The target, a terminase small subunit (possibly just one domain of it): MASKQTKAIILMVTTEKSQKEIAKEIGIDETTISRWKKQEDFNKAKKDYEREYLSSLSAKALRTLAELLDSNTDYVRLAAAKDILDRTGYKPTESIEMIRPVEETAESLAQLIEKQKAVQYAGQDG

The starting binder, a 124-residue nanobody: QVQLQESGGGLVQPGGSLRLSCAASGRTSSFYQDGWFRQAPGKGREFVASIDFLGFAIDYTDSVKGRFTISRDNAKNTMYLQMNNLKPEDTATYYCARKSLVNFDYDPSNFDHWGQGTQVTVSS

Here is the predicted structure of the unmutated complex.
């Protein structure tokens, strides 16, 4: 059975509901949530859920990239992918290499993709 | 645009078991909750069980606690309801449903998508 702490965490992470709205929905006093926010076990559980939630958004972003690669408009593909990644909490590593002349880096697009994958995994692992 | 399809219903004797499946296809929102409902003749749809898309929040109606288990396999985009120790009062049409609004209010009006239903009959 899901605890009220678990429900509060899910609502905090996945919605824009205020603490008061969350308390009303799960049937507790708002002060109970305030006490939970001071507890180490609660904060750890919330961080663990946030990590899983962010991971789930990465999968959707990858599916969107795959779908948008069939677009006839390169700008739309790139802009949509960047916007989705920015809003999901993924921050592509901006490197000085991305401002180098393209002619010297014709093969480096694949390397840039690999660098983004490596940075993403390193950021998640800590 | 998500489509839900139940399977696994049937006729069983009291004390028996059935496993219902709900296969999802089509586009889904980034976040959702799934549930099982049932409707006996002459009654409205009754909440049975729920699970969020990550499986962290699972709820059951009191009459099925300890007998039914909801689970999911996200690789197959499928939700399950394992029903054990079935009783005649469990006889109903069972529906799977999905809502994209995250809340813990299991009124049927909060669910956006419904399957077609599968019949479960428990009798001697």

The site was mostly helical, with one target patch around Lys7, Ile10, Leu11, Thr14 and Glu25 and another running from Tyr49 to Lys60. The nanobody's CDR3 covered the first, CDR2 reached the second and the target's N-terminus, and CDR1 lay between the patches. Residues are numbered sequentially along each chain, not by an antibody scheme. All structures and binding effects here were computed, not measured.

## Mutant 1: Asn103→Thr

With Asn103→Thr in CDR3, predicted affinity rose. The asparagine had only grazed target Leu11, Lys17 and Glu25, whereas threonine hydrogen-bonded to Glu25. Its hydroxyl was probably better placed to donate to that carboxylate. This mutant became the reference, the best design so far and the base for the next change.

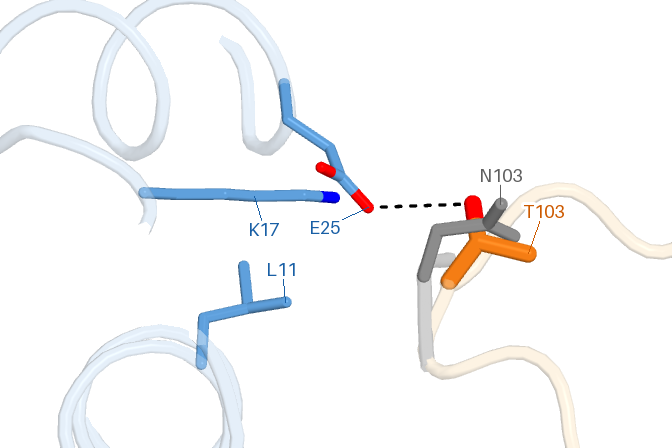
Asn103→Thr beside target Leu11, Lys17 and Glu25, with the old side chain gray, the new one orange and target residues blue. In every panel, a dashed line is a polar contact in that particular model; the text follows the consensus of the predictions, so the two can differ.

## Mutant 2: Ile58→Thr

Ile58→Thr in CDR2 scored below the reference. The backbone pairing with target Ala2 survived, and threonine added a hydrogen bond to the backbone of target Met1. Elsewhere, binder Phe31 traded target Ile10 for Tyr53, binder Asp52 bonded to target Tyr49, and binder Phe53 left target Ser56. The lost packing may have outweighed the gains. Ile58 stayed.

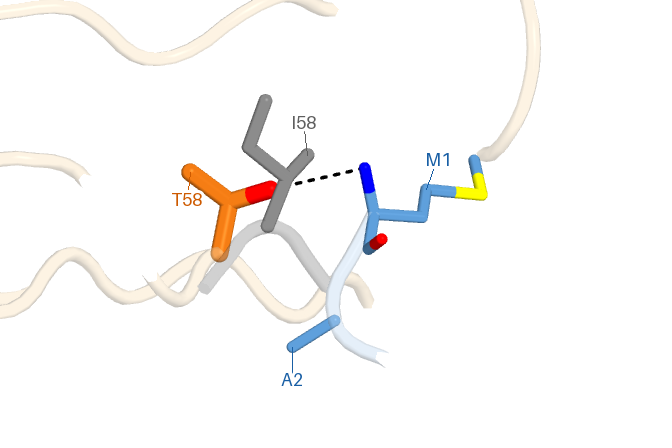
Ile58→Thr with target Met1 and Ala2.

## Mutant 3: Phe56→Tyr

Phe56→Tyr in CDR2 left predicted affinity about level. Both rings rested against target Tyr49 and Glu52, and the added hydroxyl found no steady partner. The reference was unchanged.

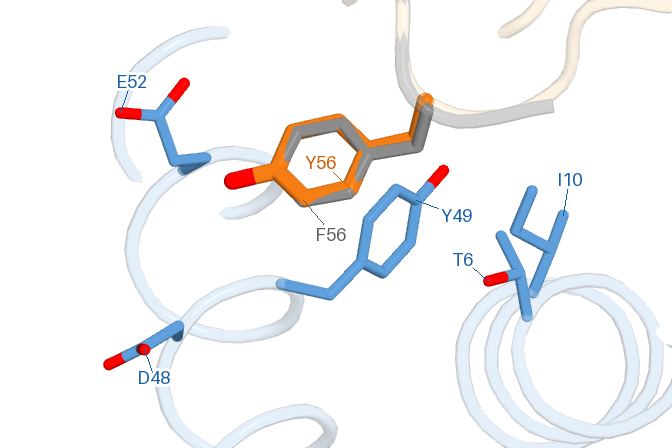
Phe56→Tyr among target Ile10, Tyr49 and Glu52.

## Mutant 4: Leu101→Arg

The calculation was indifferent to Leu101→Arg in CDR3. Neither side chain held a steady contact with the target, so the new charge apparently had nothing to act on. Leucine was retained.

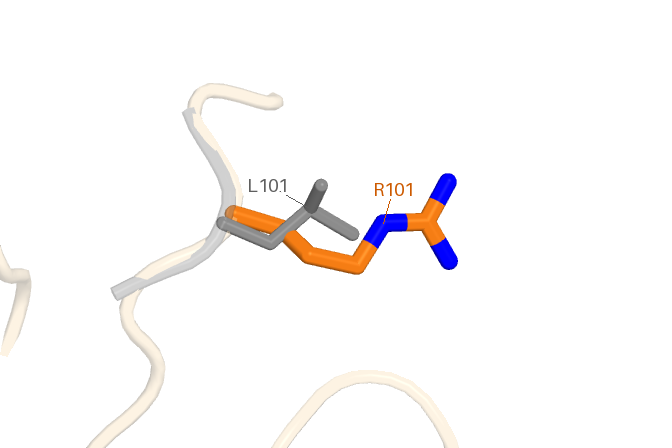
Leu101→Arg, with no target residue near enough to draw.

## Mutant 5: Ser29→Pro, Phe31→Ala and Phe56→Tyr

Combining Ser29→Pro and Phe31→Ala in CDR1 with Phe56→Tyr gave what was expected to be a stronger binder. Pro29, like the serine, only brushed target Lys60. Phe31 had touched target Ile10 and Thr14, while the smaller alanine sat against Thr14 and Tyr53. Binder Tyr56 kept its packing and now hydrogen-bonded to target Glu52, though binder Phe53 lost target Ser56.

Proline may have stiffened CDR1, and alanine may have let it settle closer. Tyr56 alone had made no difference, which suggested a role for the CDR1 changes or the combination, but neither CDR1 change was tested separately. All three entered the reference.

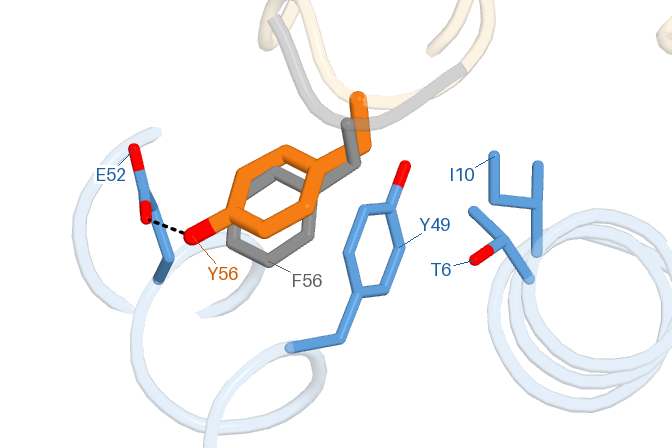
Phe56→Tyr with target Thr6, Ile10, Tyr49 and Glu52.

## Mutant 6: Phe53→Leu

Phe53→Leu in CDR2 scored about the same as the reference. Leucine took over the ring's contact with target Tyr53. The backbone of binder Ser30 gained a hydrogen bond to that tyrosine and binder Asp52 reached target Ile10, while binder Ala31 lost target Thr14. These shifts seemed to cancel, and phenylalanine stayed.

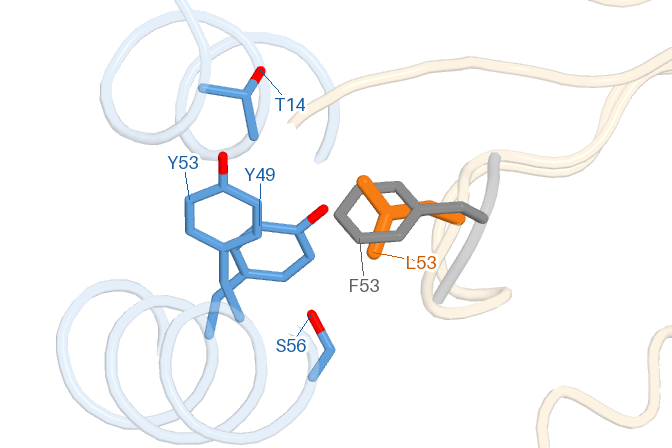
Phe53→Leu near target Thr14, Tyr49, Tyr53 and Ser56.

## Mutant 7: Asp52→Glu

Asp52→Glu in CDR2 was favored by the calculation. Aspartate had hydrogen-bonded to target Tyr49, and glutamate kept that bond while also lying against target Ile10. The extra methylene probably supplied some nonpolar contact without sacrificing the carboxylate. This became the new reference.

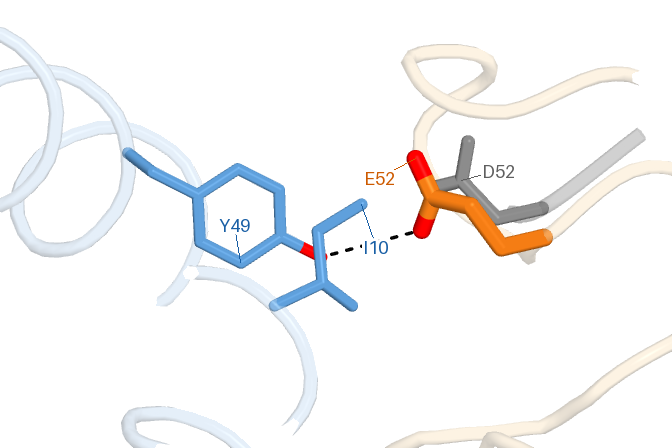
Asp52→Glu with target Ile10 and Tyr49.

## Mutant 8: Phe53→Leu with binder Glu52

On the updated reference, Phe53→Leu lowered predicted affinity. The phenylalanine now spanned target Thr14 and Tyr53, and leucine reached only Tyr53. Binder Ala31 also lost both of those residues, and binder Leu101 lost target Thr15. New contacts from binder Ser30, Glu52 and Tyr56 evidently did not compensate.

The likely reason this swap had been harmless before was that the ring then had no Thr14 contact to lose. Phe53 was kept.

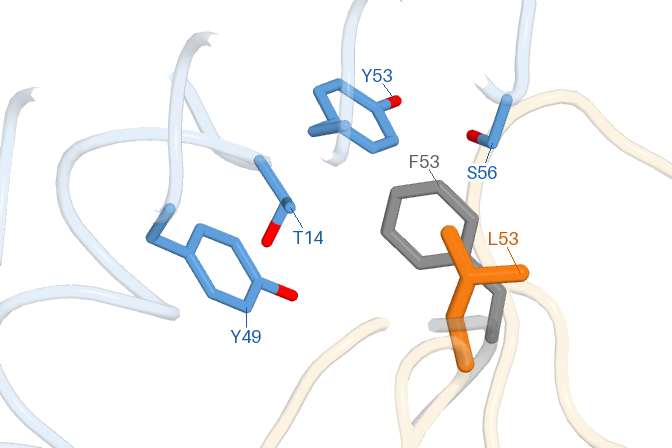
Phe53→Leu with target Thr14, Tyr49, Tyr53 and Ser56.

## Mutant 9: Ile58→Trp

Predicted affinity hardly moved with Ile58→Trp. The backbone pairing with target Ala2 persisted, and the indole leaned on target Met1. Chain ends are often mobile, which may be why covering this one earned nothing. The reference kept isoleucine.

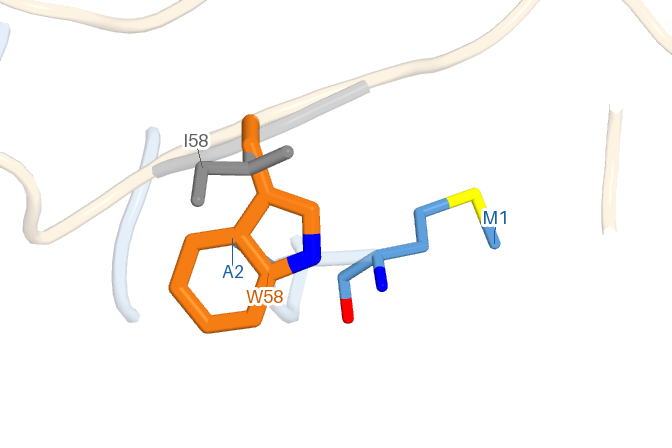
Ile58→Trp beside target Met1 and Ala2.

## Mutant 10: Glu52→Tyr

The binder's Glu52→Tyr was disfavored by the calculation. Tyrosine preserved the Ile10 contact and Tyr49 hydrogen bond on the target and also pressed against Tyr49. Binder Tyr56 and Val102 gained contacts too. However, binder Ala31 and Phe53 both lost target Thr14, and binder Thr28 lost its backbone bond to target Lys60. The bulky ring plausibly pushed its neighbors out of place, and glutamate stayed.

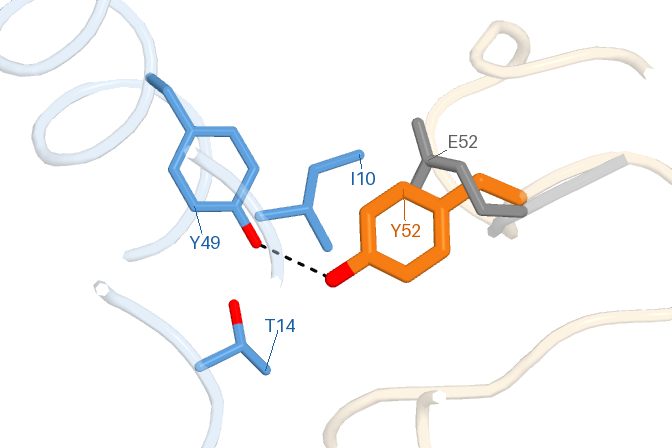
Glu52→Tyr with target Ile10, Thr14 and Tyr49, the old binder laid onto the new pose.

## Mutant 11: Thr28→Ile

Thr28→Ile in CDR1 scored level with the reference and was not adopted. Either residue bonded to target Lys60 through its backbone, so the side chain probably mattered little.

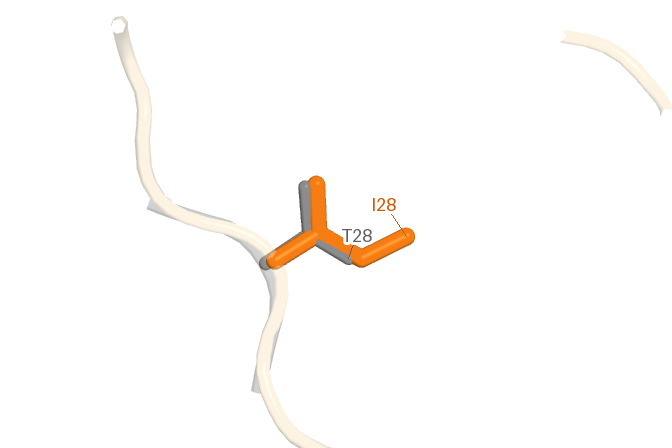
Thr28→Ile, with no target residue close enough to show.

## Mutant 12: Ser30→Asp

Ser30→Asp in CDR1 brought no clear shift in predicted affinity. Serine had only skimmed target Tyr53, Leu57 and Lys60. Aspartate touched Leu57 and formed a salt bridge with Lys60, but binder Thr28 lost its bond to that lysine. One polar contact may simply have replaced another. Serine remained.

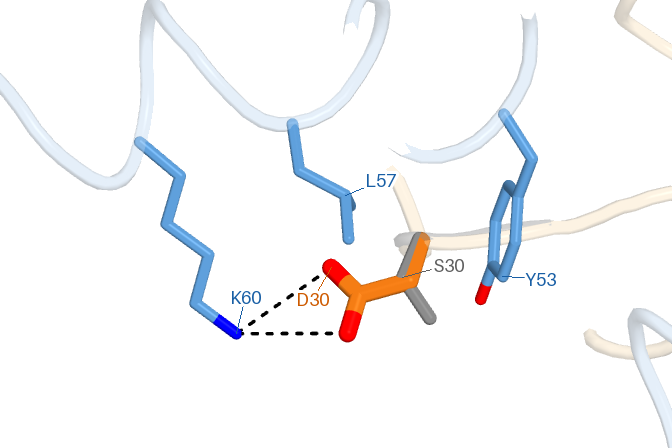
Ser30→Asp facing target Tyr53, Leu57 and Lys60.

## Mutant 13: Tyr56→Met

Tyr56→Met was expected to bind about as well as the reference, which stood. Methionine covered target Tyr49 and Glu52 as both aromatic residues had, suggesting that this spot needed nonpolar bulk more than a ring.

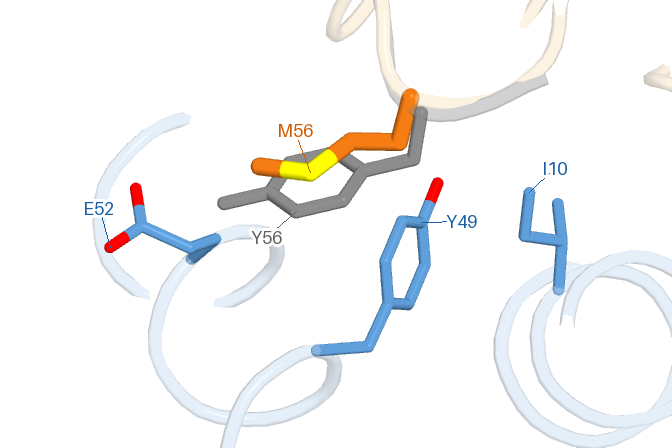
Tyr56→Met with target Ile10, Tyr49 and Glu52, the old binder superposed on the new pose.

## Mutant 14: Ser30→Phe, Tyr56→Phe and Phe104→Ile

Predicted affinity fell steeply with Ser30→Phe, Tyr56→Phe and Phe104→Ile together. Phe30 lay against target Leu57 and Lys60, and Phe56 kept the tyrosine's packing partners. In CDR3, Ile104 still touched target Lys7, Ile10 and Leu11, with its backbone bonded to Glu25. Binder Glu52, Leu101 and Tyr106 gained contacts, but binder Ala31 lost target Tyr53, binder Phe53 lost target Thr14, and binder Leu101 lost target Thr15.

Phenylalanine and tyrosine had earlier been interchangeable at 56, so crowding at 30 or poorer filling at 104 seemed likelier causes, though neither was isolated. None of the changes was kept.

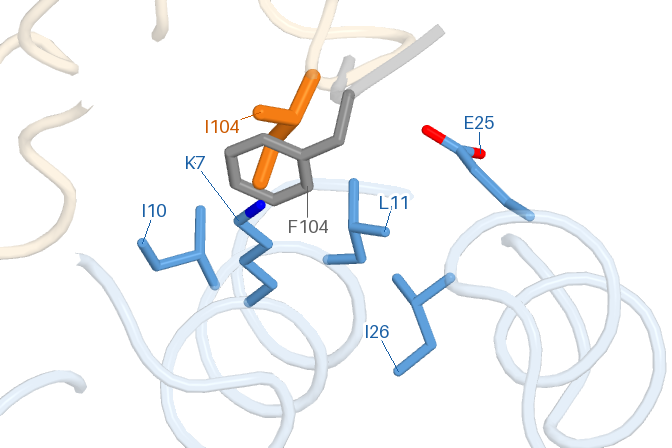
Phe104→Ile among target Lys7, Ile10, Leu11, Glu25 and Ile26.

## Mutant 15: Ser30→Asn

With Ser30→Asn, predicted affinity was essentially unchanged. Asparagine turned serine's glancing contacts into packing against target Leu57 and a hydrogen bond to Lys60. As with aspartate, a polar bond at this edge of the site may have been worth little against competing water. Serine stayed again.

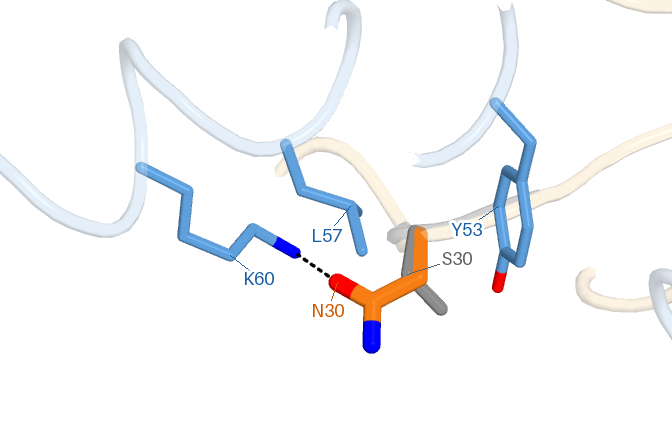
Ser30→Asn with target Tyr53, Leu57 and Lys60.

## Mutant 16: Leu101→Phe

Leu101→Phe scored neither above nor below the reference. Leucine by now touched target Thr15, whereas phenylalanine made no steady contact, so that interaction was probably minor. The change was not carried forward.

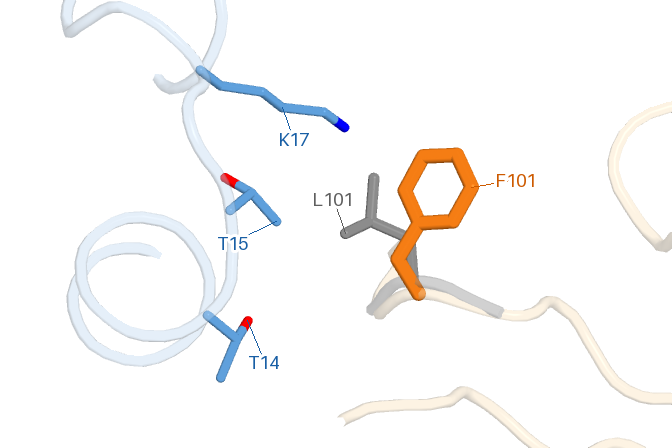
Leu101→Phe near target Thr14, Thr15 and Lys17.

## Mutant 17: Glu52→Phe, Leu101→Trp and Val102→Ser

The binder carrying Glu52→Phe, Leu101→Trp and Val102→Ser was expected to be a far weaker one. In the reference, binder Glu52 had engaged target Ile10 and Tyr49, Leu101 had touched target Thr15, and Val102 had rested on target Ile10. The mutant could not be placed reliably on the target, so its contacts could not explain the drop. Chemically, phenylalanine could not keep the Tyr49 hydrogen bond and serine offered Ile10 little nonpolar surface, but no single change could be blamed. All three were discarded.

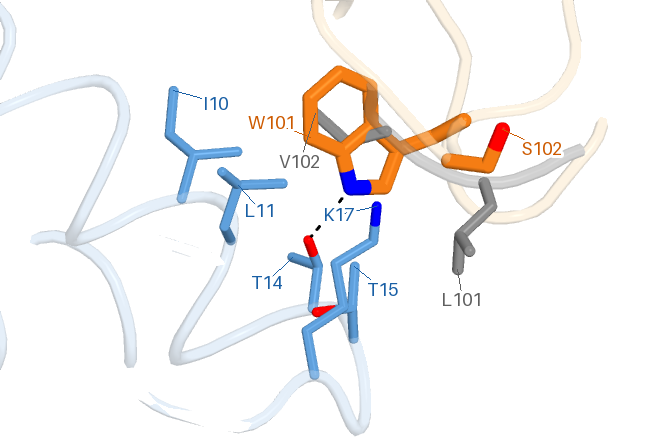
Leu101→Trp and Val102→Ser with target Ile10, Leu11, Thr14, Thr15 and Lys17.

## The resulting design

The best design overall was mutant 7: QVQLQESGGGLVQPGGSLRLSCAASGRTPSAYQDGWFRQAPGKGREFVASIEFLGYAIDYTDSVKGRFTISRDNAKNTMYLQMNNLKPEDTATYYCARKSLVTFDYDPSNFDHWGQGTQVTVSS

It carried Ser29→Pro, Phe31→Ala, Asp52→Glu, Phe56→Tyr and Asn103→Thr. Its predicted affinity was far higher than the starting nanobody's, with moderate confidence in the modelled interface.

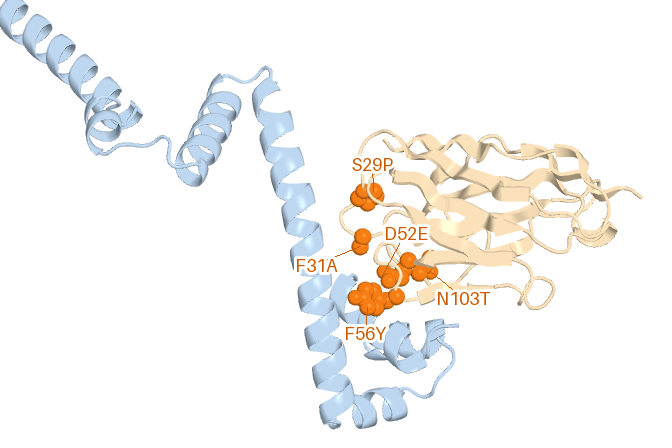
The final complex, with the target pale blue, the binder pale orange and side chains that differ from the start as orange spheres.

## What this target wants

The predictions favored a small hydrogen-bond donor, threonine, at binder position 103 for target Glu25, and glutamate at 52 to reach both target Ile10 and Tyr49. With that glutamate present, they preferred phenylalanine to leucine at 53, spanning target Thr14 and Tyr53 alongside Ala31, which had arrived with Pro29. Binder position 56 accepted Phe, Tyr or Met against target Tyr49 and Glu52.

The best model also had binder Val102 and Phe104 covering the nonpolar patch around target Ile10, binder Leu54 against target Tyr49, Glu52 and Tyr53, and binder Asp59 salt-bridged to target Lys7. None of these was tested alone.

The calculations argued against tyrosine at binder 52, threonine at 58, and the two combinations that replaced Val102 or Phe104. Single changes at 28, 30 and 101 gained nothing. Extra contacts at the edges were not rewarded, while several disfavored mutants had loosened the packing around target Thr14, so that central fit looked the most worth protecting.